# Swapping residues in a nanobody against acyl-CoA thioesterase

The target was an acyl-CoA thioesterase from unclassified Caldilineaceae.

Target sequence: MARNAQIDVAVQFSETDLMGVAHHAAWVTWLEMGRLALIDGSGLPYTEIARTHHLSVVSVSLRIRRPLVFGDVARITTVLDNVGSRKVCFAYELHHKHSGVLVGTGATEHVCVDLEGRSSRLPDRVVAALRHEPAQPR

Starting nanobody: QVQLVESGGGLVQPGGSLRLSCAASGFTFSSYSMNWYRQVPGQGLEWVTSISVVGEEYYADSVKGRFTVSRDNPKSTVSLQMNSLKPEDTGVYYCMAVKVGADFEDHWGQGTQVTVSS

A model of the two together, with the target as the first chain:
Amino acid sequence: MARNAQIDVAVQFSETDLMGVAHHAAWVTWLEMGRLALIDGSGLPYTEIARTHHLSVVSVSLRIRRPLVFGDVARITTVLDNVGSRKVCFAYELHHKHSGVLVGTGATEHVCVDLEGRSSRLPDRVVAALRHEPAQPR
Amino acid sequence: QVQLVESGGGLVQPGGSLRLSCAASGFTFSSYSMNWYRQVPGQGLEWVTSISVVGEEYYADSVKGRFTVSRDNPKSTVSLQMNSLKPEDTGVYYCMAVKVGADFEDHWGQGTQVTVSS
């Protein structure tokens, strides 16, 4: 099973428009929260990676299937889709937590850069952490 | 070419059980979230259950505790075990696949009839 993480995000009042519906920009922030949870759960937190490298976003893709409103909770499952020598891709699946309904899907693509913004290979420790499958409980 | 084929529908008495299967081909099954919907007479199309790419199961309130969804990625199948069936469960059951990622096209099967009747 590919490395994954699951988080719950409560829709904040500040994330909604005049109709009480979460703005699509909030969804993009939720994707970020999801991939950070996956990366941090690998045992190599993003703050540690960021001392030498960044994963620069080169694309964001989002399909909103149902709106979410203030008071809703989104359950976000983030999956490592691909890890290349210079590129990392994540895939996202979002459910309304209490009803279980699929509310959206997404993807993000990232290139590895050094602190000066130049294209770089992913450090071996990053690739190893992202590809290492979690231990299964007995 | 994506193809989804449901099977296992039929006539069953109230309180009975039925197992639906959906065989998938033409895509990388493990990258898809799999879903069951039903067309219930007088109620339109209704979401029943989902099983995520990581195997997490989601159920509509009307079927929780009675229905169990499962997937077998090596066999490219999703199954729906339906227990304690009620007349209200009568309908045409559809399998639907959604790729997790950048694809935005839903893939639907042709449906299988489930009838719960004395």

All structures and effects on binding were predicted computationally rather than measured.

1. The mutant p.Ser33Tyr + p.Gly101Ala + p.Phe104Leu + p.Glu105Gly sharply decreased predicted affinity. In the starting nanobody, Ser33 in CDR1 hydrogen-bonded to target Glu93, and Phe104 in CDR3 lay against target Leu62 and Arg63. Binder Gly101 and Glu105 only grazed the surface. The mutant could not be placed reliably, and no single swap could be blamed. The starting design remained the incumbent.

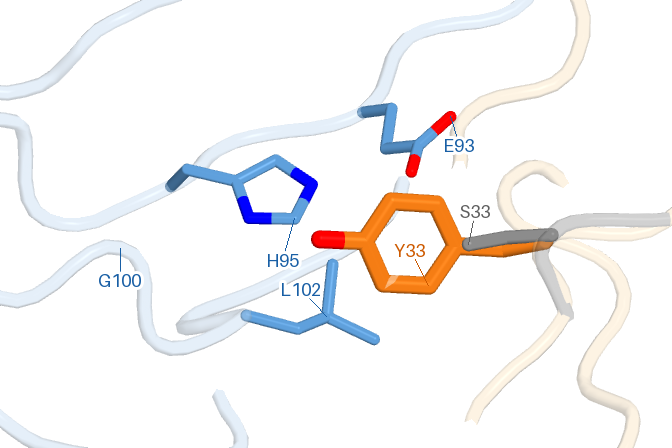
The p.Ser33Tyr swap on the earlier pose, with the old side chain gray, the new one orange, and target Glu93, His95 and Leu102 blue. These views use one predicted model apiece and draw its polar contacts as dashes; the discussion ignores those that don't recur across predictions.

2. Combining p.Ser33Tyr + p.Val54Ala + p.Tyr58Leu + p.Gly101Arg was predicted to be strongly deleterious. In CDR2, Val54 had rested on target Asn4 and Thr77, and Tyr58 on target His95 and Gly100. Shrinking both while enlarging binder positions 33 and 101 may have spoiled the fit in several places, but there was no dependable complex to inspect.

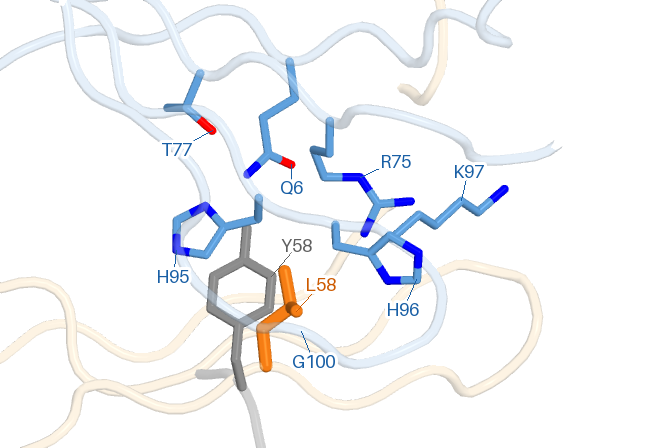
The p.Tyr58Leu swap near target Arg75, His95 and Gly100.

3. With p.Phe104Pro, predicted affinity increased greatly, and the mutant became the incumbent. The CDR3 phenylalanine had contacted target Leu62 and Arg63, with a backbone hydrogen bond to the latter. Proline kept only the packing against Arg63, so the contacts did not explain the gain. Its ring restricts the backbone and may have favored a suitable loop shape.

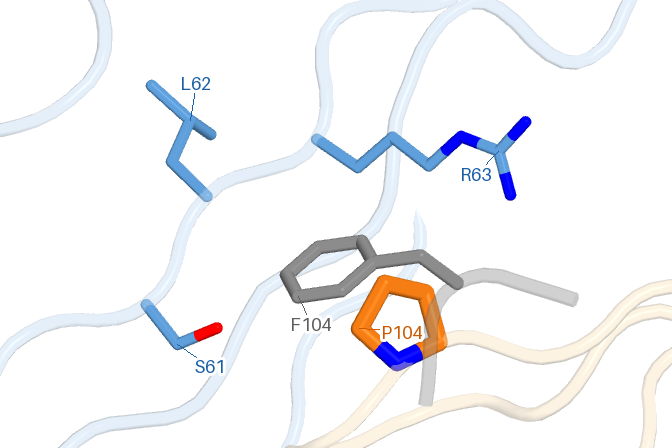
The p.Phe104Pro swap beside target Ser61, Leu62 and Arg63.

4. The swap p.Ala102Arg was expected to enhance affinity and was carried forward. Alanine at this CDR3 position had only brushed target Ser61 and Ala107, whereas arginine formed a salt bridge with target Glu109. Its long, positively charged side chain probably helped by reaching an acidic group that alanine could not use.

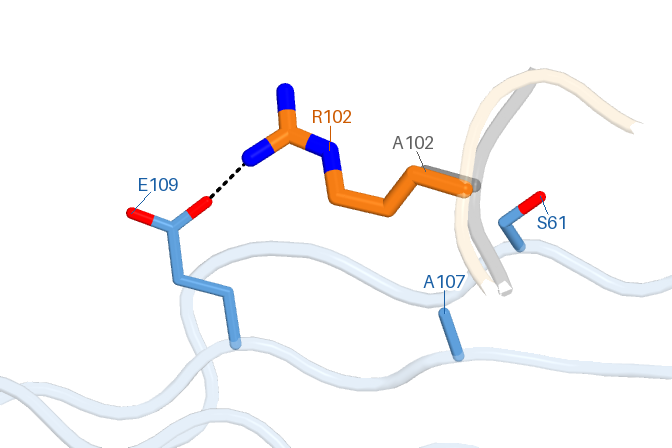
The p.Ala102Arg swap with target Ser61, Ala107 and Glu109.

5. Predicted affinity decreased with p.Lys99Ala, so the incumbent kept its CDR3 lysine. Both side chains made only marginal contact with target Thr105, and the mutant even gained a backbone hydrogen bond between binder Pro104 and target Arg63. These contacts left the loss unexplained.

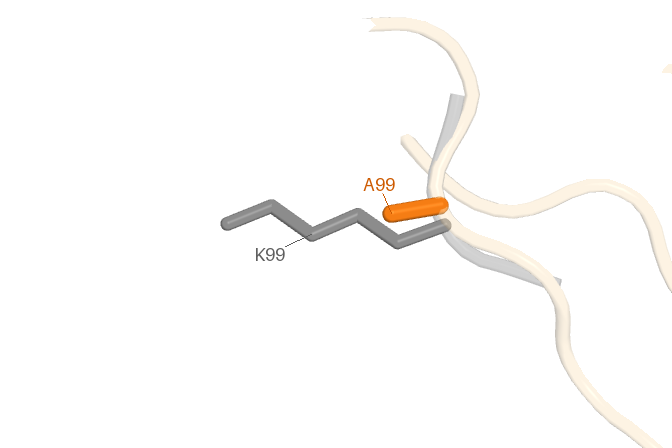
The p.Lys99Ala swap, with no target residue close enough to draw.

6. The mutant p.Ser50Thr + p.Tyr58Phe + p.Met96Arg + p.Asp106Gln was expected to reduce affinity severely. In the incumbent, Asp106 in CDR3 formed salt bridges with target Arg63 and Arg65, while Tyr58 leaned on target Arg75, His95 and Gly100. Binder Ser50 and Met96 skimmed target His95 and Arg65, respectively. No credible binding arrangement emerged. Removing an acid and adding a base near the target's arginines could have been costly, although the swaps were not separated here.

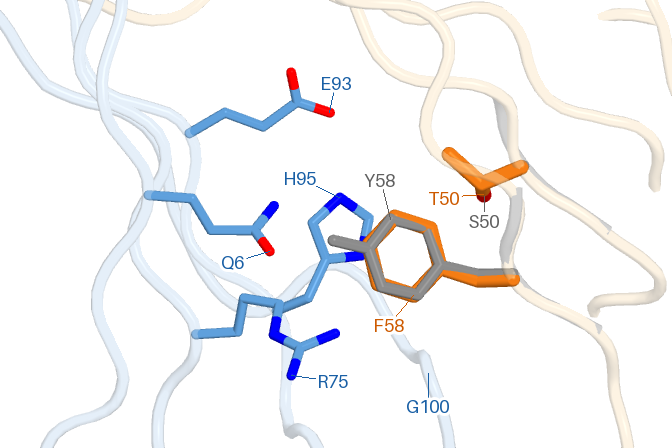
The p.Tyr58Phe + p.Ser50Thr swaps on the earlier pose, near target Arg75, Glu93 and His95.

7. On its own, p.Tyr58Ser caused a large decrease in predicted affinity. The tyrosine had spread across target Arg75, His95 and Gly100, and with serine the nanobody's placement became uncertain. Serine keeps a hydroxyl but lacks the ring, suggesting that this patch depended on a broad packing surface.

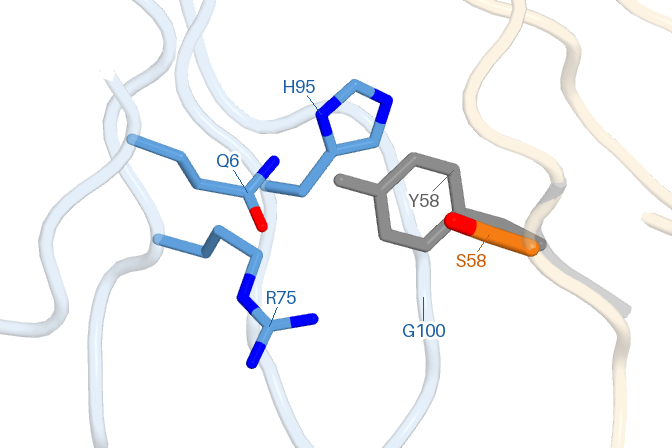
The p.Tyr58Ser swap facing target Gln6, Arg75, His95 and Gly100.

8. The swap p.Tyr58Trp was predicted to be deleterious. Tryptophan preserved the contacts with target Arg75, His95 and Gly100 and added one with target Lys97. Touching more of the target was therefore no guarantee of improvement, perhaps because the larger double ring sat less comfortably in the site. Tyrosine stayed.

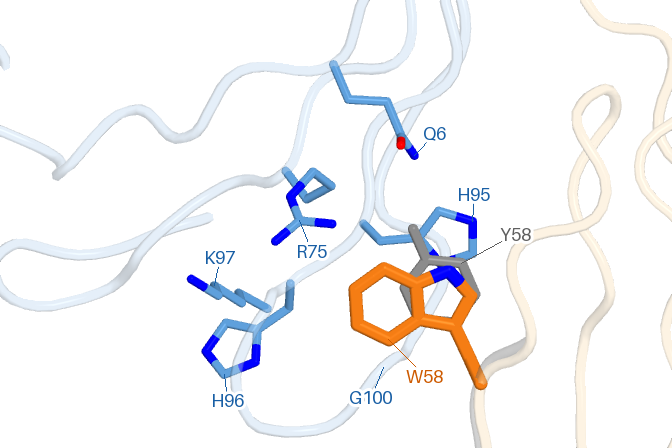
The p.Tyr58Trp swap among target Arg75, His95, Lys97 and Gly100.

9. Introducing p.Arg102His lowered predicted affinity. Histidine settled against target Ala107 and Glu109, but the arginine's salt bridge to Glu109 was gone. Histidine is shorter and mostly uncharged at neutral pH. Taken with the earlier alanine, this suggested that reach and positive charge were what suited binder position 102.

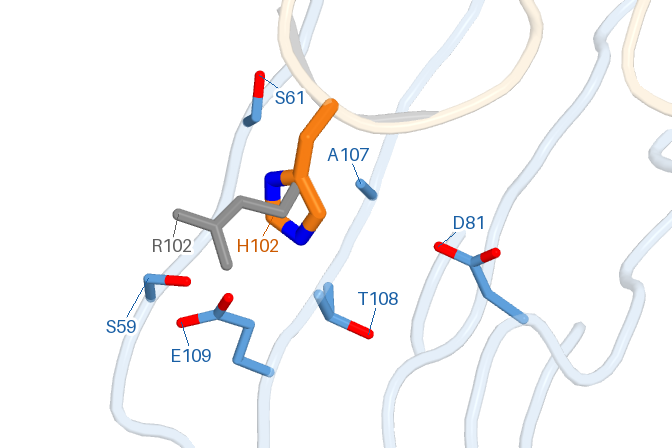
The p.Arg102His swap near target Ser61, Ala107 and Glu109.

10. The swap p.Tyr58Phe was predicted to be neutral, and the incumbent stood. Phenylalanine covered target Arg75, His95 and Gly100 just as tyrosine had, so the hydroxyl appeared dispensable. Alongside serine and tryptophan, this pointed to a single aromatic ring as the best fit among the side chains tried alone.

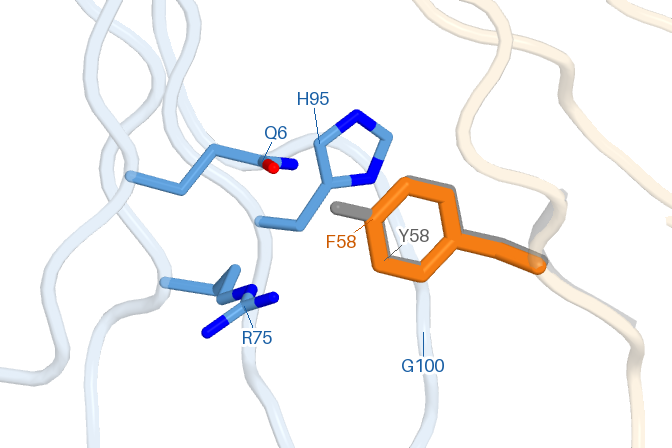
The p.Tyr58Phe swap with target Gln6, Arg75, His95 and Gly100.

11. Predicted affinity fell steeply with p.Gly101Met. This CDR3 glycine had lightly touched target Ala91, Gly106 and Ala107, and the mutant yielded no trustworthy complex. The loop may have passed too close to the target's strands to admit a long side chain, or it may have needed glycine's backbone freedom. Light contact did not make the position free to change.

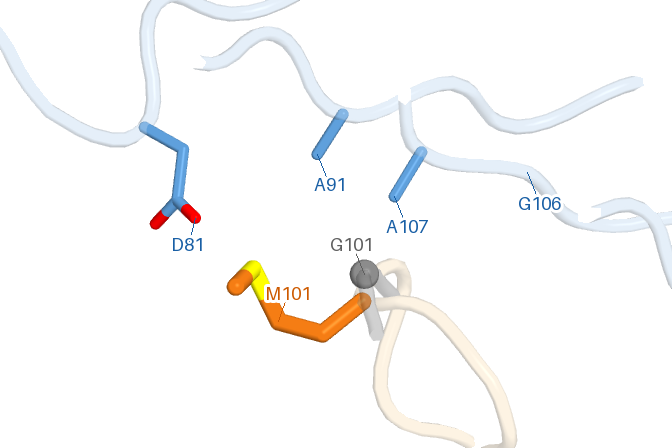
The p.Gly101Met swap beside target Ala91, Gly106 and Ala107.

12. The single swap p.Asp106Gln was expected to reduce affinity greatly. Aspartate had paired with target Arg63 and Arg65, whereas the mutant had no well-defined position on the target. Glutamine can form hydrogen bonds but is longer and neutral, so lost charge was a likely cause. This swap alone could have accounted for the decline in mutant 6.

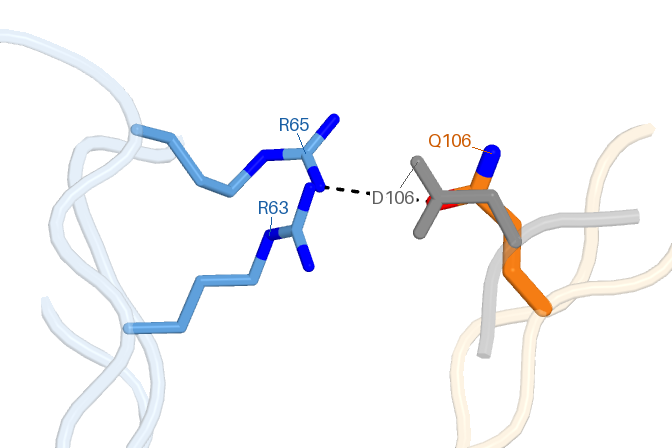
The p.Asp106Gln swap facing target Arg63 and Arg65.

13. Together, p.Glu56Gln + p.Tyr59Val + p.Arg102Leu + p.Asp106Thr were predicted to be highly deleterious. The swaps removed the charges linking binder Glu56 to target Arg75, binder Arg102 to target Glu109, and binder Asp106 to target Arg63 and Arg65. Tyr59 in CDR2 had scarcely met target Ser99. Losing the salt bridges plausibly explained why no reliable complex appeared, though each swap's share was unknown.

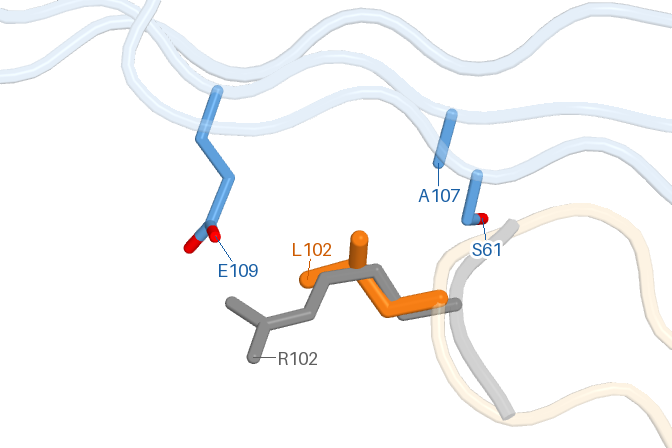
The p.Arg102Leu swap near target Ser61, Ala107 and Glu109.

14. The mutant p.Ser31Lys + p.Glu57Pro + p.Asp103Arg + p.Pro104Phe increased predicted affinity and became the incumbent. Ser31 in CDR1 had lacked a steady partner, but lysine formed a salt bridge with target Asp81. The restored Phe104 lay across target Ser61, Leu62 and Arg63, where proline had met only Arg63. Binder positions 57 and 103 made no consistent target contact before or after. The new bridge and wider packing may have helped, but neither was isolated, and proline had been far better than phenylalanine in the earlier background.

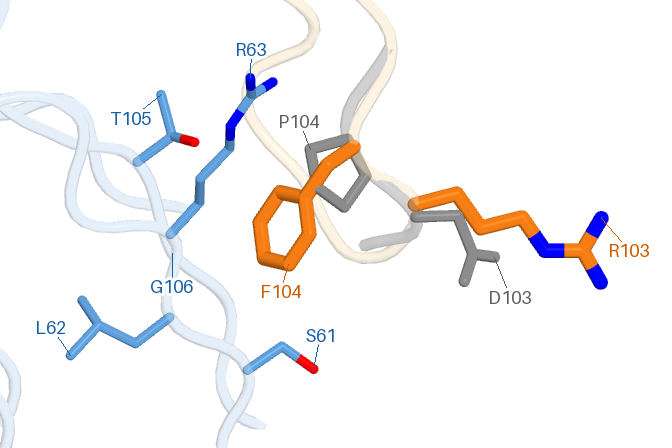
The p.Pro104Phe + p.Asp103Arg swaps with target Ser61, Leu62, Arg63 and Thr105.

15. With p.Tyr59Trp, predicted affinity was essentially unchanged, and the swap was not kept. Either ring merely brushed target Ser99. Unlike its CDR2 neighbor at position 58, this residue seemed to sit at the edge of the interface, where extra bulk made little difference.

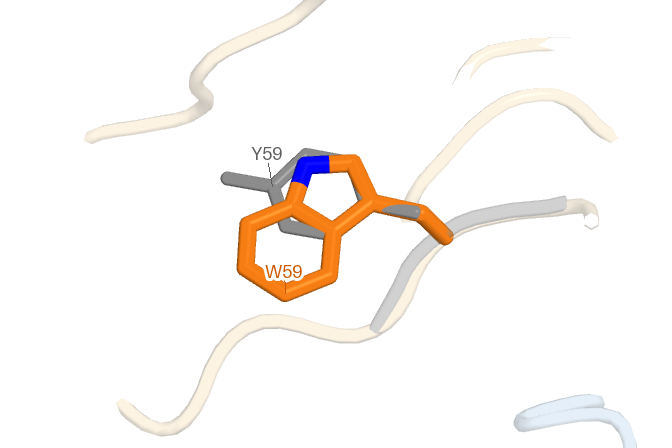
The p.Tyr59Trp swap, with no target residue near enough to show.

16. The combination p.Ser33Asn + p.Tyr58His + p.Val98Asp + p.Lys99Leu was expected to reduce affinity sharply. Val98 in CDR3 had nestled against target Arg65 and Leu102, and a charge beside that leucine may have been unfavorable. The other swaps replaced the binder's hydrogen-bond partner for target Glu93, its ring on target His95, and its lysine near target Thr105. Without a convincing modelled complex, the cause stayed unresolved.

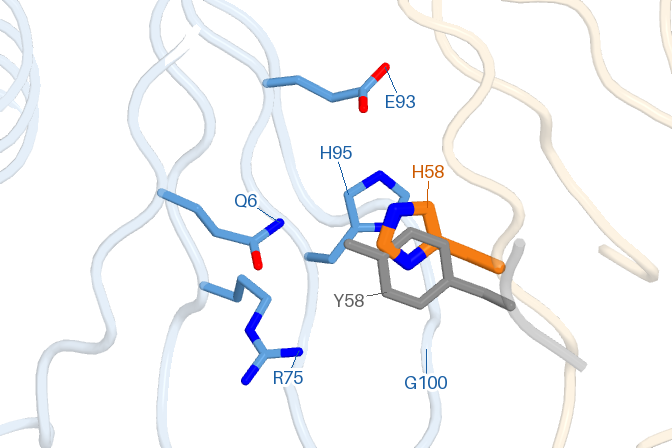
The p.Tyr58His swap among target Arg75, Glu93, His95 and Gly100.

17. For p.Glu56Asp + p.Tyr58Asn + p.Gly101Arg + p.Phe104Ile, predicted affinity dropped far below the incumbent's. Binder Glu56 had hydrogen-bonded to target Gln6 and paired with target Arg75, which the shorter aspartate might not reach. Isoleucine replaced the ring lying on target Ser61, Leu62 and Arg63. The mutant's placement was uncertain, but earlier single swaps suggested that losing binder Tyr58 or Gly101 could have been damaging enough.

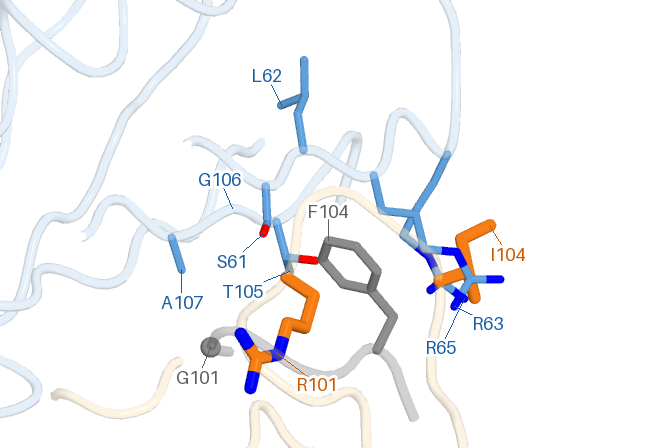
The p.Phe104Ile + p.Gly101Arg swaps on the earlier pose, near target Leu62, Arg63, Gly106 and Ala107.

The best design overall was mutant 14, with a confidently modelled interface and much higher predicted affinity than the start. Its net changes were p.Ser31Lys + p.Glu57Pro + p.Ala102Arg + p.Asp103Arg, since position 104 had returned to phenylalanine.

Final nanobody: QVQLVESGGGLVQPGGSLRLSCAASGFTFSKYSMNWYRQVPGQGLEWVTSISVVGEPYYADSVKGRFTVSRDNPKSTVSLQMNSLKPEDTGVYYCMAVKVGRRFEDHWGQGTQVTVSS

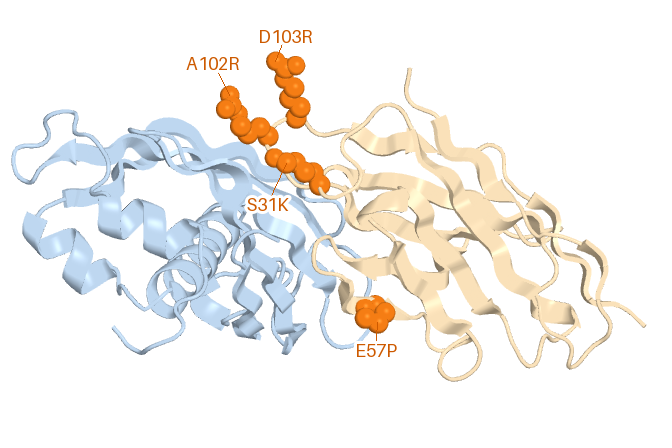
The final complex, with the target pale blue, the binder pale orange, and side chains that differ from the start as orange spheres.

The predictions favored a binder that matched the charges on and beside the target's strands. That meant acids at binder position 106, for target Arg63 and Arg65, and at 56, for target Arg75. It also meant long basic side chains at binder position 102, for target Glu109, and at 31, for target Asp81. Single swaps supported Asp106 and Arg102, while Glu56 and Lys31 were only tested in combinations.

For packing, the predictions preferred tyrosine or phenylalanine at binder position 58, and proline or phenylalanine at 104. Binder Trp47, Val54, Val98 and Val100 supplied further nonpolar surface, while Ser33 and the backbone of Val53 hydrogen-bonded to target Glu93, although none of these was probed alone. The changes most clearly disfavored in the binder were removing the ring at 58, putting bulk at Gly101 and neutralizing Asp106. Tryptophan at 58, alanine at 99 and histidine at 102 carried smaller but clear predicted costs.